The target is the 7.8 kDa allophycocyanin-associated core linker polypeptide of Synechocystis sp., a small component of the light-harvesting phycobilisome.

Target sequence: MRMFRITACVPSQTRIRTQRELQNTYFTKLVPYDNSFREQQRIMKMGGKIVKVELATGRPGTNAGLA

The site spans a helical surface (Tyr33, Ser36, Phe37, Arg38, Gln40, Gln41, Met44 and Lys45) and neighbouring strands (Phe4 and the stretch from Ile50 to Leu55). The binder is a helical minibinder of 94 residues.

Starting sequence: SEDIALIVHLIYRLAAREPSPTIRRVARYIADTSEDEVTRIFRRVAREDPDLFRELARLARRVAESESSFERNLERIRRAMERFAEKILARINQ

Here is the predicted structure of the unmutated complex.
């Protein structure tokens, strides 16, 4: 199964400290090919940034010819 | 499709790095619009300019293979994506 490894940065819940300083949370998530569009969309809707998307090498017979 | 997902990633990546007004508008549209509708518009533009679509898909795959490919190819990515985004906006504004 082909997977995308999405690394993203989203704003934390910084309003809760009434601080003018914002914090960003970085995370990496493995996402099946079928879910990649929706997951990227969710990140963007949260005000986040997609830092990178990598193809996780998968099974033969997919678009895994990325040597 | 995988190509569309990769190109969407490249749009978001470019929007985060150096957004033009055109790129910013397309990124916002994609974020607020159903996957089925975005896919339909992307496929329409791909039919109208298949060479442009293939070039963007290739660039997006290179970036997914190697993070440094984004900066190495930034000018090419920006130019191709501007052309693509203009075609997308033309279909959205109908």

All structures here are predicted, and each outcome is computed from the modelled interface rather than measured. Every mutant is built on the baseline, the best design so far, and compared with it. The first baseline is the starting design, which has no reliable placement on the target.

The first mutant is E35Q, in binder helix 3, where Glu35 has no assignable contacts. What this variant does to predicted binding is reduce it. Glutamine keeps roughly the shape of glutamate while dropping its charge, but the mutant has no dependable pose either, so the cause is unclear. The baseline stays.

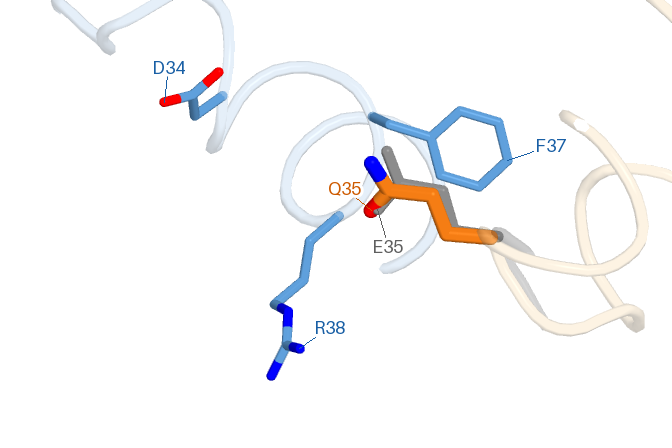
E35Q, with the old side chain in gray, the new one in orange, and target Asp34, Phe37 and Arg38 in blue. In every panel, a dashed line is a polar contact in that particular model; only those that persist from model to model count as bonds in the text.

S1L and E35W put hydrophobic side chains at the binder's N-terminus and in helix 3, replacing residues with no known partners. This form is predicted to grip the target less tightly and is dropped. Its placement remains uncertain. Both replacements of Glu35 remove a negative charge, which may matter, although S1L could also be responsible here.

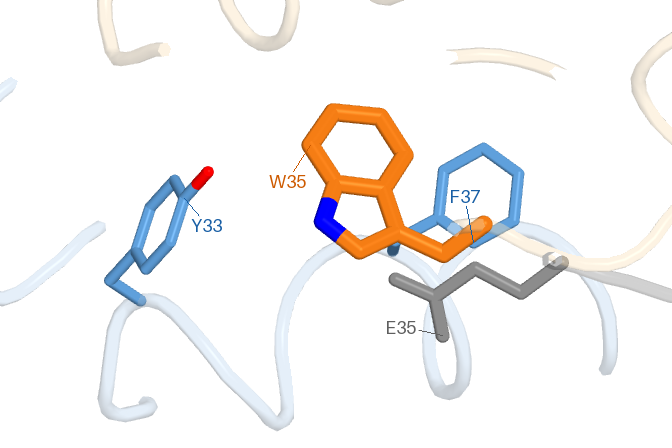
E35W with target Tyr33 and Phe37.

Mutant A31Y swaps a methyl group in binder helix 2, with no established contact, for a phenol-bearing side chain. Its computed classification is affinity-reducing. No trustworthy pose emerges to explain the loss, and Ala31 is kept.

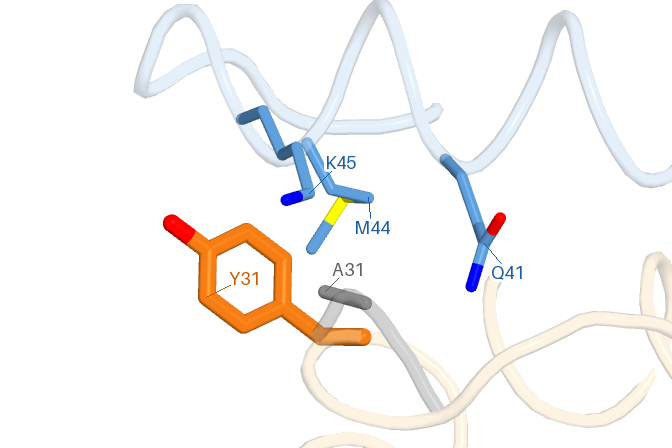
A31Y with target Gln41, Met44 and Lys45.

H9F and Y12T alter binder helix 1, where the partners of His9 and Tyr12 are undefined. Were the binder to take on both, the expected result would be a loss of binding. The complex is still unresolved. A bulky ring at position 9, the missing ring at position 12, or both could be the cost, and neither mutation is retained.

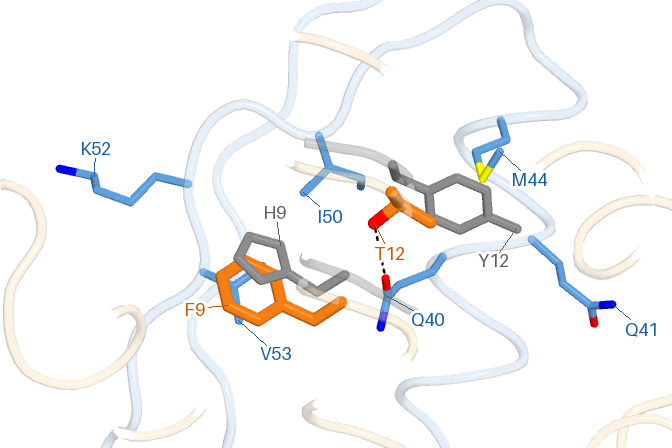
H9F and Y12T with target Gln40, Gln41, Met44, Ile50, Lys52 and Val53.

I30V trims one carbon from Ile30 in binder helix 2, another residue without assignable contacts. It makes predicted binding essentially no different. The binder still has no settled position, and the baseline is unchanged.

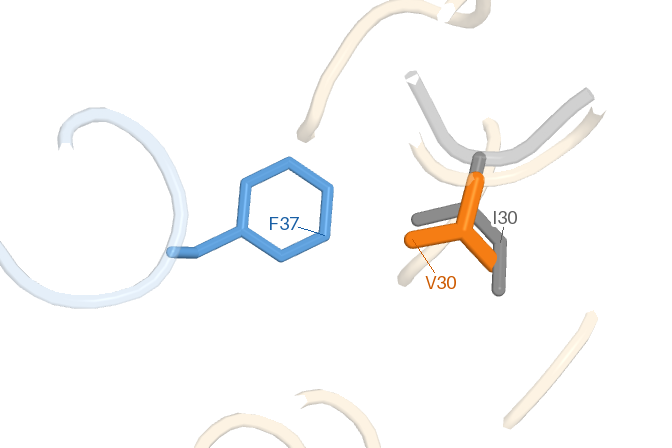
I30V with target Phe37.

The next mutant combines V8H in binder helix 1 with D51E and R62P in helix 4. None of the original residues has a known partner. What the combination does to modelled binding is almost nothing, and it is set aside. Proline usually disturbs a helix, but a tie between two poorly placed designs says little about whether it is tolerated.

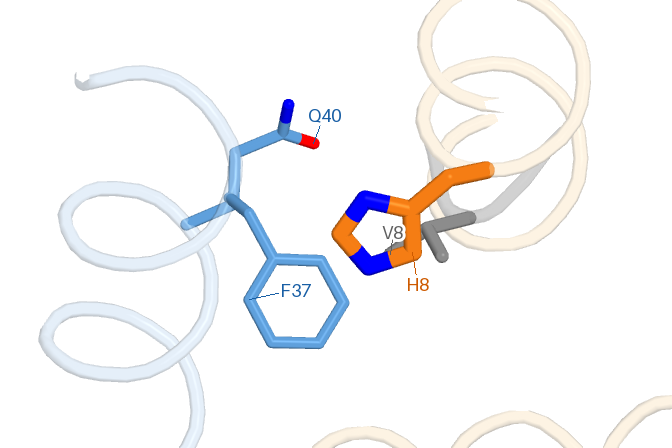
V8H with target Phe37 and Gln40.

I30W and A31H bring rings to adjacent positions of binder helix 2, whose contacts remain undefined. This form is expected to hold the target about as tightly as the baseline. The added bulk yields no convincing pose and is not carried forward.

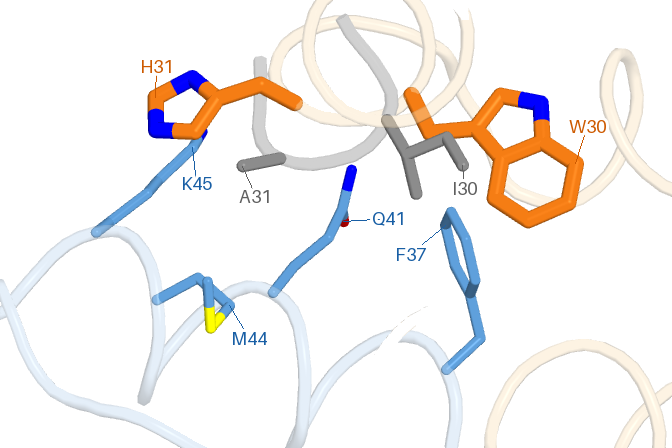
I30W and A31H with target Phe37, Gln41, Met44 and Lys45.

Mutant H9A with L59E changes binder helices 1 and 4, where neither His9 nor Leu59 has an identifiable partner. Its computed classification is strongly affinity-enhancing, and it becomes the baseline. The binder now has a defined pose, with Ala9 resting against target Val53 and Glu59 making no persistent target contact. A plausible reading is that a small residue at position 9 lets helix 1 lie close to the target strand, where histidine or the earlier phenylalanine would be too large. The two mutations are not separated, however, so Glu59 may contribute indirectly.

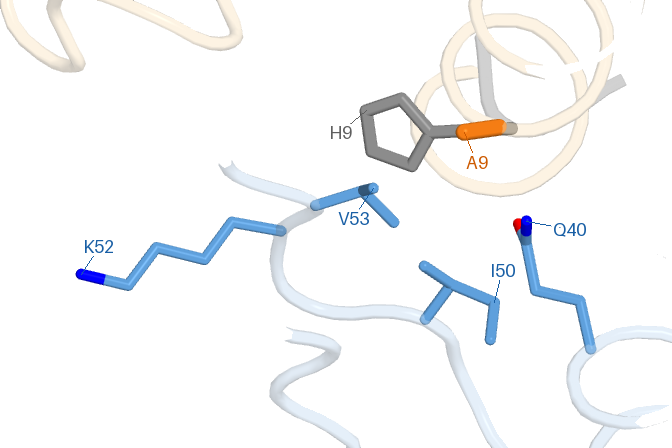
H9A with target Gln40, Ile50, Lys52 and Val53.

T33A changes a binder loop residue whose backbone hydrogen-bonds to target Gln41. Were the binder to adopt it, predicted binding would probably suffer. Ala33 keeps that bond, while binder Glu2 trades its packing against target Arg2 for Leu55. The local contacts do not explain a loss, though threonine may help shape the loop. Thr33 stays.

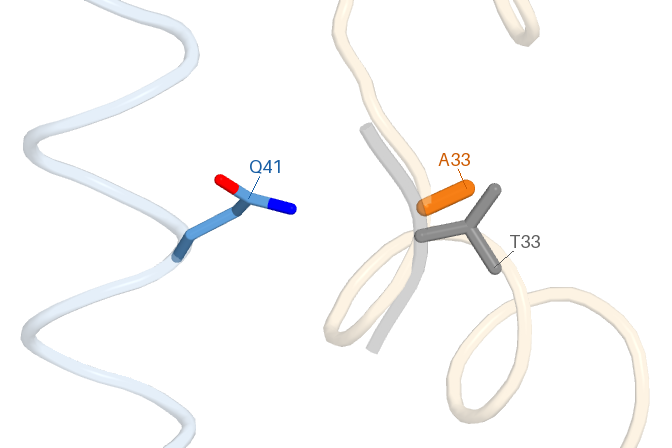
T33A with target Gln41.

E35L and A64V come next. Binder Glu35 lies against target Phe37, while Ala64, in helix 4, touches target Glu54 and Leu55 and shares a backbone-to-backbone hydrogen bond with Leu55. The pair makes predicted binding weaker and is discarded. Leu35 still meets Phe37. Val64 extends its reach to target Val53, but the backbone bond disappears. In helix 1, binder Arg13 picks up target Ile50, yet Glu2 loses its packing with target Arg2 and Phe4, and binder Ala5 also leaves Phe4. The branched valine may push the backbones apart and shift the binder. Losing the charge at position 35 is another candidate, consistent with both earlier replacements there.

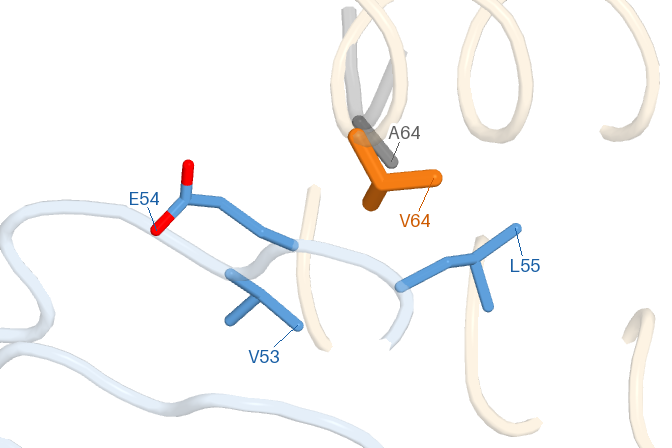
A64V with target Val53, Glu54 and Leu55.

R91I and I92V sit near the end of binder helix 5, where neither original residue keeps contact with the target. What this variant does to predicted binding is improve it slightly, making it the baseline. Ile91 and Val92 do not engage the target either, so the contacts leave this small gain unexplained.

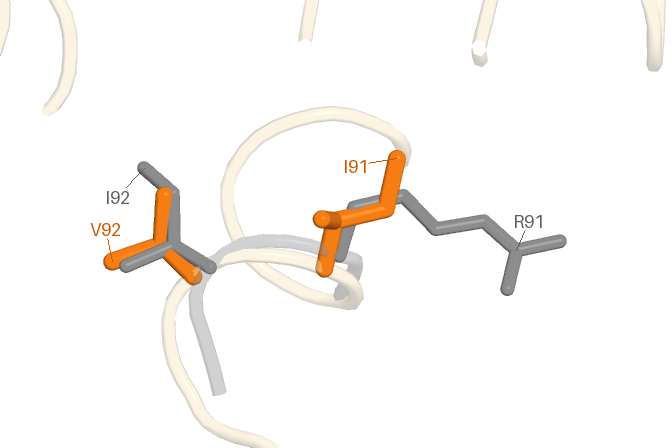
R91I and I92V, with no target residue near enough to draw.

T33A is now tried on the updated baseline, where the backbone of binder Thr33 again bonds to target Gln41. This form is modelled to grip slightly less tightly and is not kept. The Gln41 bond survives. The backbones of binder Ser1 and Glu2 gain hydrogen bonds to target Tyr33, and Glu2 reaches target Leu55. Meanwhile, binder Ala64 and Glu65 lose their hold on Leu55, including the backbone bond from Ala64. The loop mutation may tilt the binder, giving up a little more at helix 4 than it gains at the N-terminus.

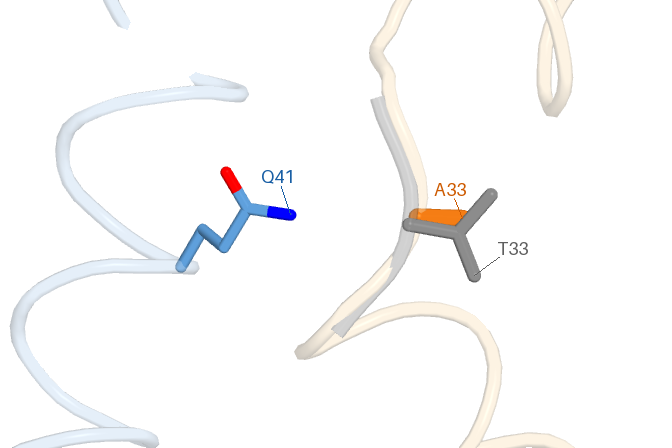
T33A shown alongside target Gln41.

Mutant I30V, F53A and A85V spans binder helices 2, 4 and 5. Ile30 leans on target Phe37 and bonds through its backbone to target Gln41, whereas Phe53 and Ala85 have no lasting target contacts. The computed classification is affinity-enhancing, and all three mutations enter the baseline. Val30 preserves both interactions, and Ala53 and Val85 stay off the interface. The contact changes appear in helix 1: the backbones of Ala5 and Ala9 now bond to target Gln40, and binder Arg13 meets target Ile50. Binder Leu6 and Ala16 let go of target Leu55 and Lys49, respectively. Repacking within the binder may seat helix 1 better. No single mutation can be credited, and the neutral result for I30V alone comes from a design without a defined pose.

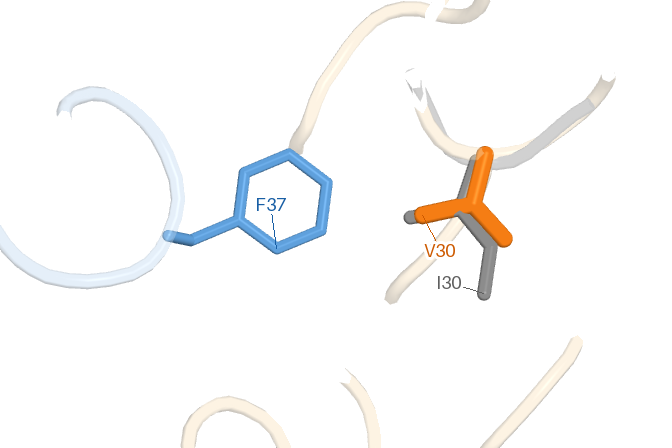
I30V shown alongside target Phe37.

E2W changes the start of binder helix 1, where Glu2 touches target Arg2, Phe4 and Tyr33 and forms a salt bridge with Arg2. The mutation makes predicted binding stronger and is kept. Trp2 gives up Arg2 but still lies against Phe4 and Tyr33, and the backbones of binder Ser1 and Trp2 now hydrogen-bond to Tyr33. The broad indole likely suits this aromatic patch better than a carboxylate does, enough to outweigh the lost salt bridge.

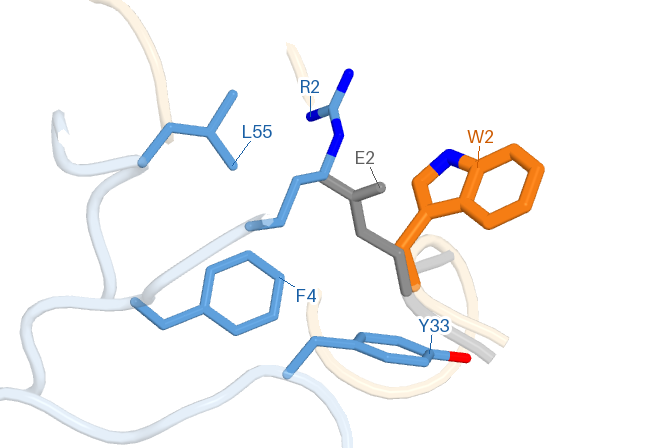
E2W with target Arg2, Phe4, Tyr33 and Leu55.

The best design overall carries E2W, H9A, I30V, F53A, L59E, A85V, R91I and I92V. Its interface is confidently modelled, and its predicted binding is far better than that of the starting design.

Final sequence: SWDIALIVALIYRLAAREPSPTIRRVARYVADTSEDEVTRIFRRVAREDPDLARELAREARRVAESESSFERNLERIRRAMERFVEKILAIVNQ

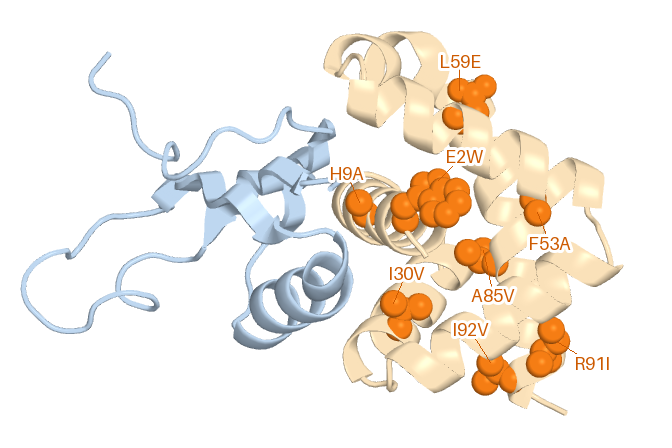
The final complex, with the target in pale blue, the binder in pale orange, and side chains that differ from the start as orange spheres.

The predictions favor a binder whose first helix lies close against the target. They prefer a large aromatic residue at binder position 2, beside target Phe4 and Tyr33, and appear to prefer a small one at position 9, against target Val53. Around these, binder Leu6 covers target Phe4, binder Tyr12 spans target Gln40, Met44 and Ile50, and binder Arg13 runs along target Ile50 to Lys52, bonding to the backbone of Val51.

Target Phe37 is surrounded by modest hydrophobic side chains, binder Val8, Val30 and Val38, together with Glu35. In the final model Glu35 also forms a salt bridge with target Arg38, which may explain why every mutant replacing it fares worse. Much of the polar recognition uses the binder's backbone: positions 1 and 2 bond to target Tyr33, positions 5 and 9 to Gln40, positions 30, 31 and 33 to Gln41, and position 64 to Leu55.

The models therefore favor keeping alanine at binder positions 9, 31 and 64, where the chains approach closely, and threonine at 33. With the caution that several of these positions are tested only in combination, the changes to avoid are added bulk at those alanines, removal of the ring at position 12, and loss of the negative charge at position 35.